# Side-chain replacements in a minibinder against a Proteus secretion protein

The target, a type II secretion system F family protein from Proteus, or possibly one domain of it: MKLQLIYRYDALTYQGELCTGKILASSNNEAFINLTQQQKIPIKIRLYKIVLFQDADKQYRIQLFEQLALLLHSGLALLPALTLLKNECRYSHWQCVLEDIIFNLMQGGSLSKQLNRYPLYFPTSLNRFVLIGGRKWKIR

The starting design, a helical minibinder of 82 residues: SYFINAIDKVDEAIEIVEGRRRLTKKNIRRLMQAIVKATKNRKVYKILGEIVKEAKKEKPSREKLLKLLRKLRKELIKVMAQ

A model of the two together, with the target as the first chain:
């Protein structure tokens, strides 16, 4: 099933700050669990949007990797490059995925491990290479 | 039990508000930490959020804070008893 559920949340950080955001999850309860794993105290979680993963998403994935390759080749580090791509992304479900990947990379995780968490967006059967200057870079 | 510590922190907060003092950022953080260690109950978290929202207002309602803190205390006891 290719339906993508986006939830909007109000939460507290462990510093006592109120925060709001959006999260991709298969259910309200999964959203709650995922937010607590991000060290947030969820106050309110509501279904915000339902999106169907379609052929346009497969085309966006290709463009995303191409843009990432260009940014990395220009000398930009991985996290700033991903942040730029997230900020310019107009697809709510892709924004949620990128934001989660960025968060986990900031916690010391590997990009390859984070991509594996989203097999619909980043299938392992696809060649996960970034082409820079005629060279292939395998995403680890 | 972490529930006893959480209830102690709620009672400290009640005493502060009954004494017409403002809950500090430190008080709120310690209360939140105690509750997170005790439970991941959604109703407890909702009440906690309402307390933090009220406590951060320019003019917090003392009556509303006490009502919410007592509700939090009651819910913590209910969760502990399950």
């Amino acid at each position: 099933m290719k339906l993508q559920l986006i939830y909007r949340y109000d939460a507290l950080t462990y510093q006592g700050e109120l925060c709001t955001g959006k999260i991709l999850a298969s259910s309200n309860n999964e959203a709650f669990i995922n937010l607590t794993q991000q060290q947030k105290i969820p106050i309110k979680i509501r279904l915000y949007k339902i999106v169907l993963f379609q052929d346009a998403d497969k085309q966006y994935r290709i463009q995303l990797f191409e843009q990432l390759a260009l940014l990395l080749h220009s000398g930009l580090a991985l996290l700033p490059a991903l942040t730029l791509l997230k900020n310019e992304c107009r697809y709510s479900h892709w924004q949620c995925v990128l934001e989660d990947i960025i968060f986990n990379l900031m916690q010391g995780g590997s990009l390859s491990k984070q991509l594996n968490r989203y097999p619909l967006y980043f299938p392992t059967s696809l060649n996960r290479f970034v082409l820079i200057g005629g060279r292939k870079w395998k995403i680890r | 039990s972490y529930f006893i510590n959480a209830i102690d922190k709620v009672d400290e907060a009640i005493e502060i508000v009954e004494g017409r003092r403002r809950l500090t950022k430190k008080n709120i953080r310690r209360l939140m930490q105690a509750i997170v260690k005790a439970t991941k109950n959604r109703k407890v978290y909702k009440i906690l959020g309402e307390i933090v929202k009220e406590a951060k207002k320019e003019k917090p309602s003392r009556e509303k804070l006490l009502k919410l803190l007592r509700k939090l205390r009651k819910e913590l006891i209910k969760v502990m008893a399950q």

The site on the target includes a strand, turn and strand running from Asp10 to Leu18, a helix bearing Asn28 and Phe32, and a strand from Ile41 to Ile45. All structures here are predicted, and each effect comes from comparing computed interfaces rather than from measurement. The starting design has no reliable placement on the target. Each mutant is made from the best design so far and judged against it.

## Along the binder's second and third helices

Arginine in place of Lys25, in helix 2 of the binder, ranks about the same. The positive charge is preserved, and the arginine finds no lasting partner on the target. Lysine stays.

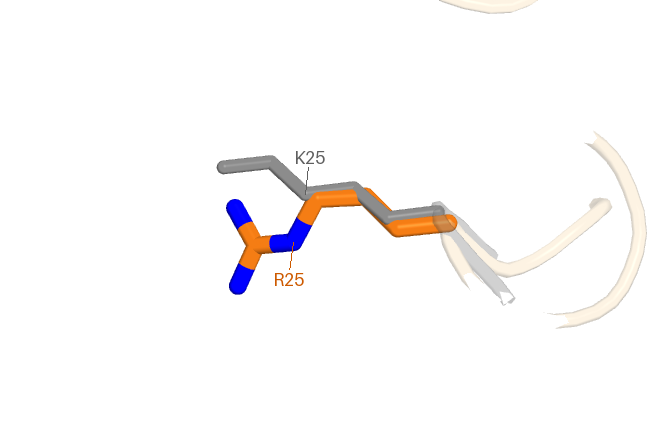
Arginine in place of Lys25, with no target residue near enough to draw; close-ups show the old side chain in gray, the new one in orange and target residues in blue. Only one of the repeated predictions is pictured each time, with dashes for its possible hydrogen bonds; the text goes by what most predictions agree on, which may be fewer bonds.

Glutamate in place of Gly49, in helix 3, ranks worse. It adds bulk and negative charge where there was no side chain, but neither version settles on the target, so the loss cannot be traced to a contact.

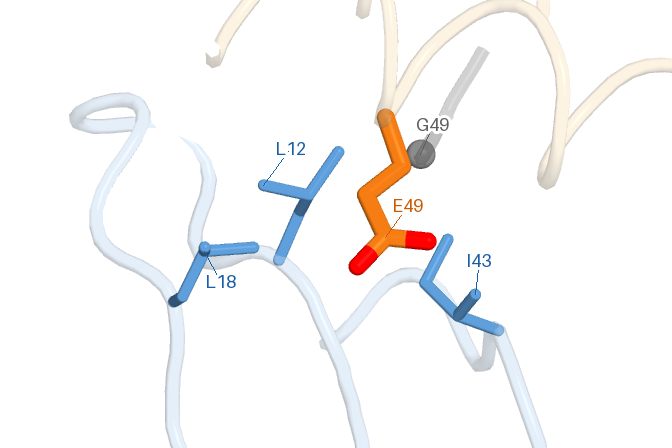
Glutamate in place of Gly49, with the target's Leu12, Leu18 and Ile43.

With threonine in place of Arg42, also in helix 3, the modelled interface deteriorates. A long, charged side chain gives way to a short, branched one that is less at home in a helix. The binder's placement remains uncertain, and so does the cause.

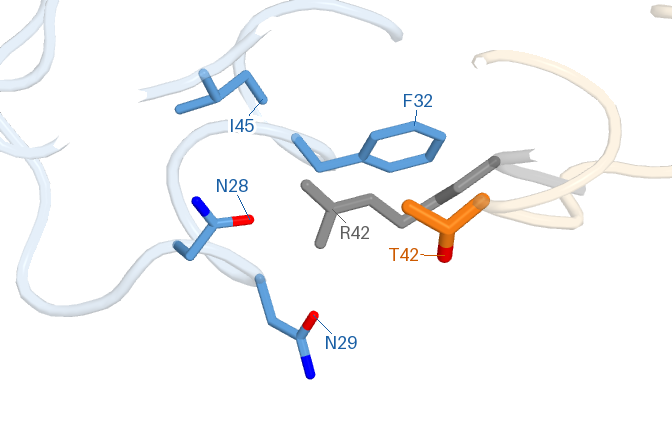
Threonine in place of Arg42, with the target's Asn28, Asn29, Phe32 and Ile45.

Leucine in place of Gly49 is a predicted loss. Leucine favors helices and offers a nonpolar surface, yet the binder still has no dependable position. Since both a charged and a nonpolar replacement lose ground here, size may be the common problem.

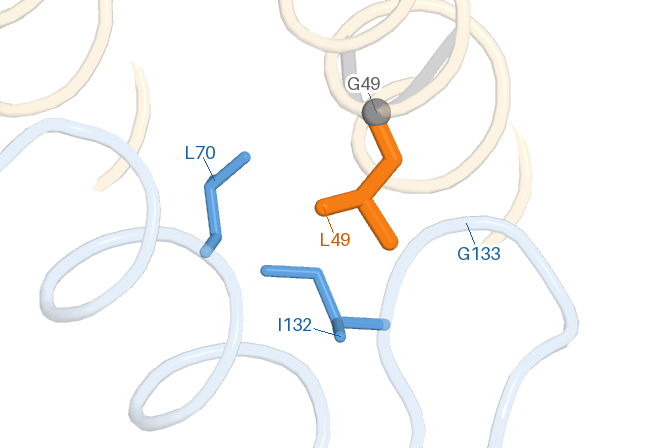
Leucine in place of Gly49, with the earlier binder laid onto the mutant's pose and the target's Leu70, Ile132 and Gly133 drawn.

Methionine in place of Val52, one turn further along helix 3, ranks worse. The new side chain is longer and more flexible, though with no trustworthy pose there are no contacts to explain the drop. Valine is kept.

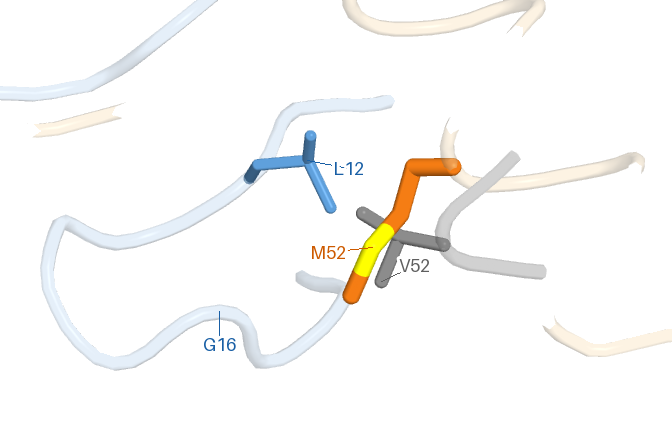
Methionine in place of Val52, with the target's Leu12 and Gly16.

The next mutant has lysine in place of Gly49 and arginine in place of both Lys53 and Lys56, and it is predicted to weaken binding. This face of helix 3 becomes more positive, while the docking stays unresolved. No single replacement can be blamed.

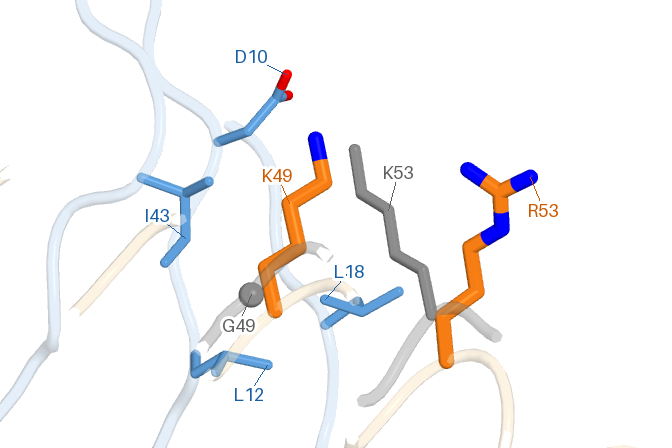
Lysine in place of Gly49 and arginine in place of Lys53, with the target's Asp10, Leu12, Leu18 and Ile43.

Isoleucine in place of both Arg42 and Gly49, together with threonine in place of Lys56, also ranks worse. Helix 3 loses two positive charges and gains three side chains that branch close to the backbone. Again, no credible complex emerges to separate their effects.

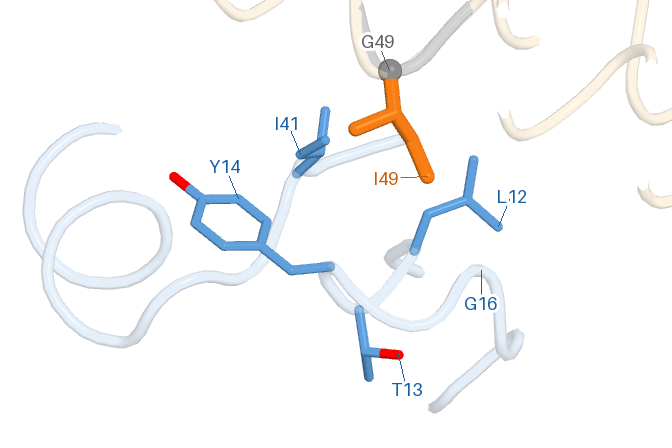
Isoleucine in place of Gly49, with the earlier binder laid onto the mutant's pose and the target's Leu12, Tyr14 and Ile41 among the residues drawn.

Combining arginine in place of Lys40, proline in place of Tyr45 and tyrosine in place of Gly49 gives a predicted loss. Position 40 lies in the loop before helix 3, and the others lie within the helix. Proline lacks a backbone amide hydrogen and could distort it, but that is a guess, since the placement is still unsettled and three residues change together.

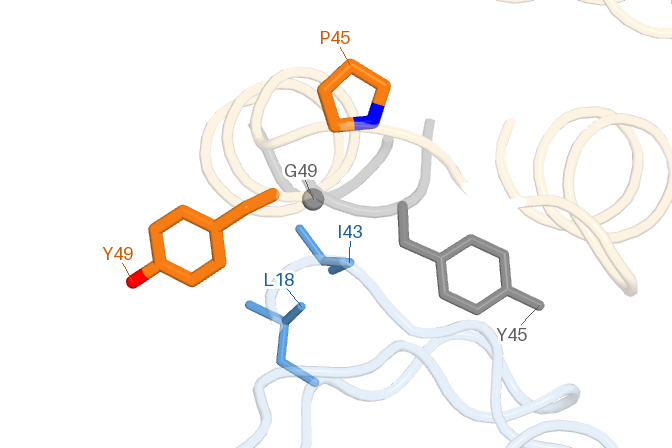
Proline in place of Tyr45 and tyrosine in place of Gly49, with the earlier binder laid onto the mutant's pose and the target's Leu18 and Ile43 drawn.

Arginine in place of Lys53, this time alone, leaves the ranking essentially unchanged. The arginine forms a salt bridge with the target's Asp10 and lies against Leu18, using both its charged tip and its hydrocarbon stem. Plausible contacts need not add up to a better design, and the starting sequence remains the best so far.

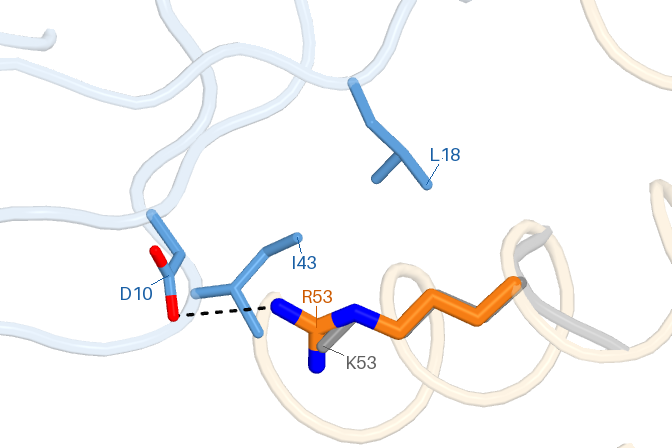
Arginine in place of Lys53, with the target's Asp10, Leu18 and Ile43.

## Helix 2 and the target's turn at Tyr14 and Gln15

With glutamate in place of Lys37, in helix 2, the modelled interface improves. The binder now takes up a defined position, although Glu37 itself has no consistent contact with the target. The effect may be indirect, perhaps because reversing one charge eases repulsion in a helix rich in lysine and arginine. This mutant becomes the best design so far.

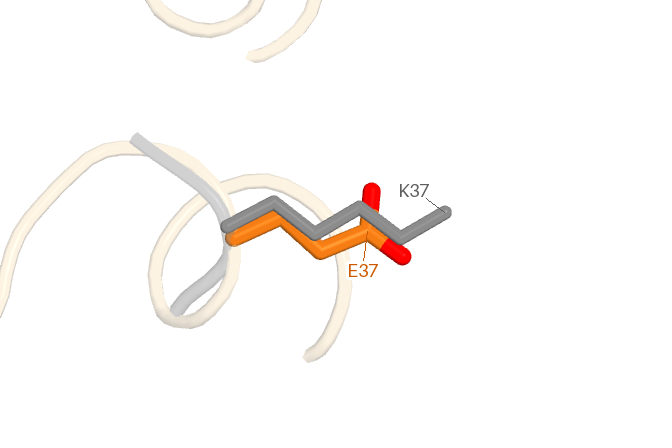
Glutamate in place of Lys37, with no target residue near enough to draw.

Glutamine in place of Met32, arginine in place of Lys46 and lysine in place of Arg62 together rank better. In helix 2, Met32 rests against the target's Leu12, Tyr14, Gly16 and Ile41. Gln32 keeps Leu12 and Ile41, gives up the others and hydrogen-bonds to the backbone of Thr13. Its amide can pair with exposed backbone while its stem still covers nonpolar surface.

Position 46, in helix 3, only grazes the target's Ile43 before and after, and position 62, in helix 4, has no regular partner. The binder's Arg29 also comes to lie against the target's Gln15. Gln32 is the likeliest source of the gain, but it is not tested alone. All three replacements are carried forward.

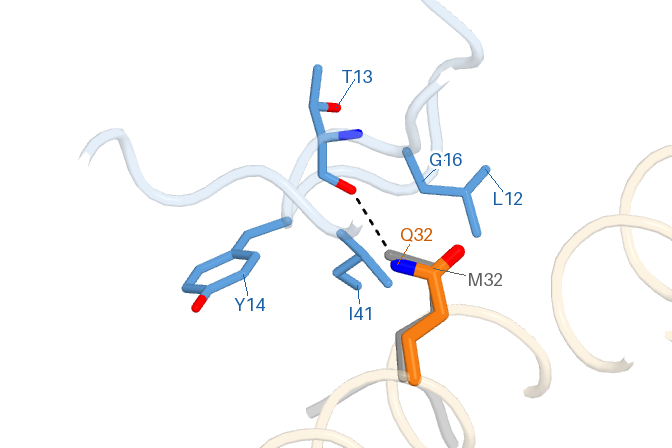
Glutamine in place of Met32, with the target's Leu12, Thr13, Tyr14, Gly16 and Ile41.

A mutant with tyrosine in place of Arg29, alanine in place of Arg42 and lysine in place of Arg46 ranks far worse. In the best design so far, Arg29 meets the target's Gln15, Arg42 hydrogen-bonds to Asn28 and leans on Phe32, and Arg46 brushes Ile43. The mutant no longer docks reliably. Alanine may be too short to cover Phe32, or tyrosine too bulky beside the turn, but these possibilities cannot be separated.

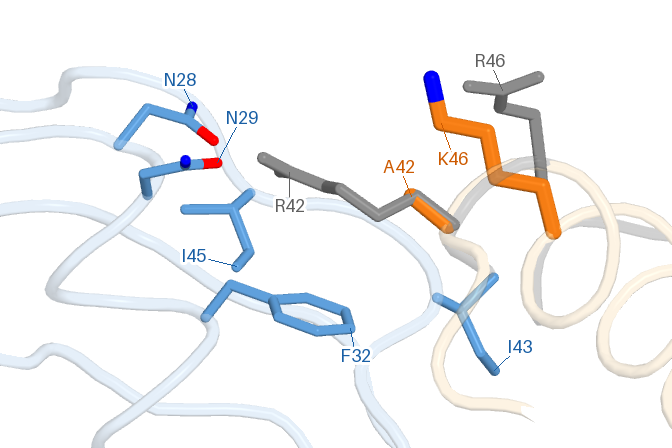
Alanine in place of Arg42 and lysine in place of Arg46, with the mutant laid onto the earlier design's pose and the target's Asn28, Phe32 and Ile43 among the residues drawn.

Leucine in place of Val36, in helix 2, is predicted to weaken binding sharply. Valine nestles against the target's Tyr14 and Ile41, whereas the leucine mutant loses its defined position. Both side chains are nonpolar and they differ by just one carbon, which suggests a tight fit that depends on shape. Valine stays.

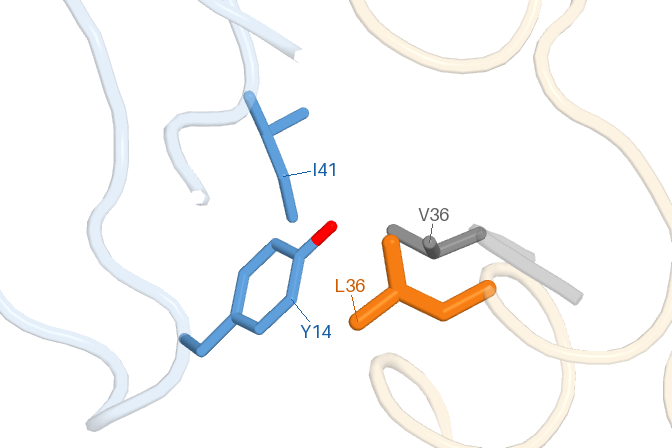
Leucine in place of Val36, with the target's Tyr14 and Ile41.

Valine in place of Arg29, in helix 2, brings a large predicted gain. Both residues lie against the target's Gln15, so a change of partner does not explain it. A compact side chain may sit beside the turn more easily than a long, flexible, charged one. The mutant becomes the best design so far.

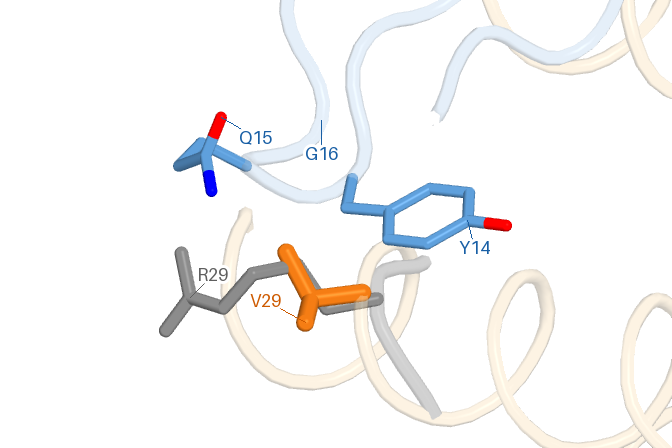
Valine in place of Arg29, with the target's Tyr14, Gln15 and Gly16.

## The Leu12 and Phe32 patches, and the binder's fourth helix

With isoleucine alone in place of Gly49, the modelled interface deteriorates badly. Glycine makes only glancing contact with the target's Leu12 and Ile43, and with isoleucine the binder's placement becomes uncertain again. Helix 3 probably passes too close to the target here to admit a large side chain. That reading fits the earlier mutants carrying glutamate, leucine, lysine, isoleucine or tyrosine at this position.

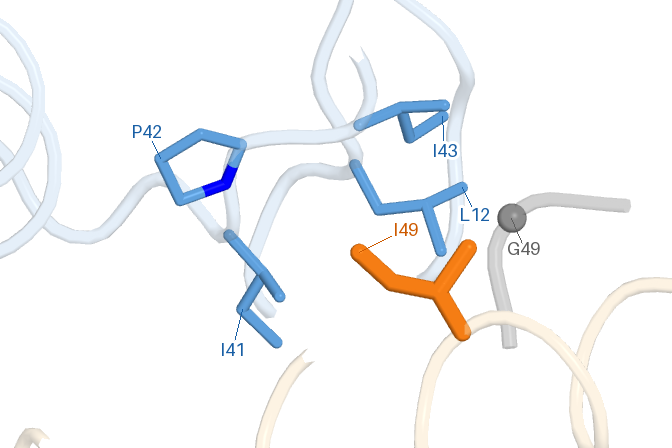
Isoleucine in place of Gly49, with the target's Leu12, Ile41, Pro42 and Ile43.

Threonine in place of Val52 ranks worse. Both sit against the target's Leu12 and have nearly the same shape, but threonine trades a methyl group for a hydroxyl, which likely suits a nonpolar neighbor poorly. Given the earlier loss with methionine, this position seems to favor a side chain that is both compact and nonpolar.

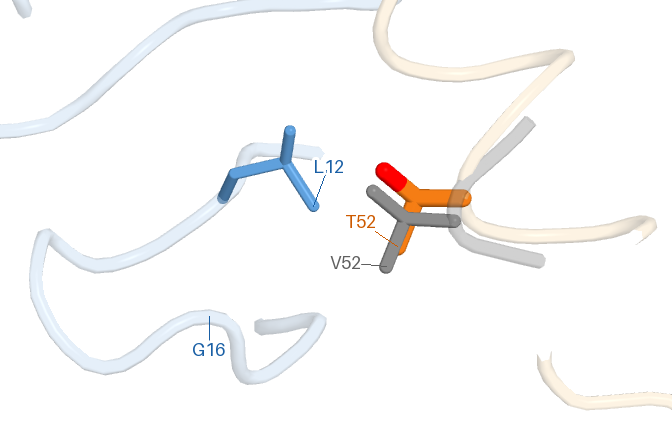
Threonine in place of Val52, with the target's Leu12 and Gly16.

Arginine in place of Glu63 and glutamate in place of Ile77, both in helix 4, are together predicted to strengthen binding. Neither position engages the target consistently, before or after, so the contacts offer no explanation and neither replacement can take the credit alone. Both join the best design so far.

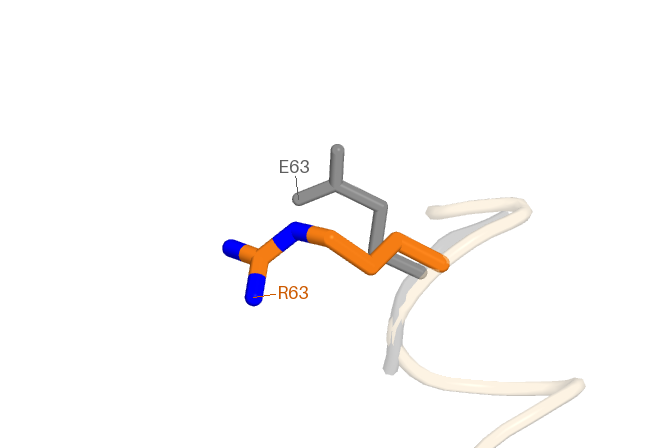
Arginine in place of Glu63, with no target residue near enough to draw.

Methionine in place of Arg42 makes no appreciable difference to the ranking. It gives up the hydrogen bond to the target's Asn28, keeps the contact with Phe32 and also reaches Pro42, Ile43 and Lys44. The added packing may offset the lost bond. A long side chain able to cover Phe32 seems to matter more than charge, consistent with the losses of mutants carrying threonine, isoleucine or alanine here. Arginine is retained.

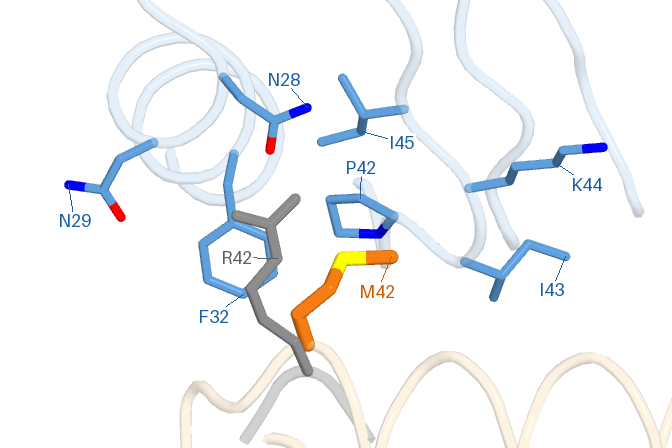
Methionine in place of Arg42, with the target's Asn28, Phe32, Pro42, Ile43 and Lys44 among the residues drawn.

## The interface as a whole

The best design overall carries Val29, Gln32, Glu37, Arg46, Lys62, Arg63 and Glu77: SYFINAIDKVDEAIEIVEGRRRLTKKNIVRLQQAIVEATKNRKVYRILGEIVKEAKKEKPSKRKLLKLLRKLRKELEKVMAQ

It ranks far better than the starting design, and its interface is predicted with confidence, though whether it really binds is unknown.

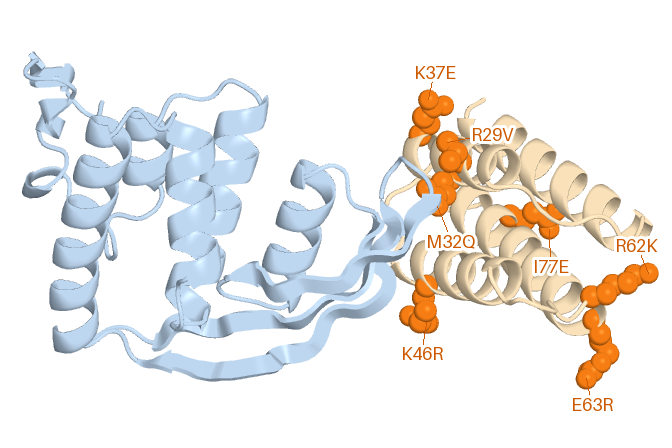
The whole final complex, with the target in pale blue, the binder in pale orange and the side chains that differ from the start as orange spheres.

The predictions favor a binder that covers the target's Leu12, Tyr14, Phe32 and Ile41 with closely fitted side chains. From the binder's helix 2, compact valines at 29 and 36 meet Gln15 and the Tyr14–Ile41 patch respectively, while Gln32 combines packing with a hydrogen bond to the backbone of Thr13. From helix 3, Leu48 and Val52 cover Leu12, and Tyr45 lies against Phe32, Ile41 and Pro42. Position 42 suits a long side chain, either arginine or methionine.

Lysines of the binder line the edge. Lys25 and Lys56 form salt bridges with the target's Glu17, Lys56 also hydrogen-bonds to the backbone of Gly16, and Lys53 rests on Leu18. These lysines, like Tyr45 and Leu48, are supported mainly by their modelled contacts, since no mutant isolates what they contribute.

The predictions favor keeping glycine at 49, and they argue against leucine at 36, a longer or polar residue at 52 and a short one at 42. They also reward some charge changes away from the contact surface, so those positions are worth exploring once the close-fitting ones are settled.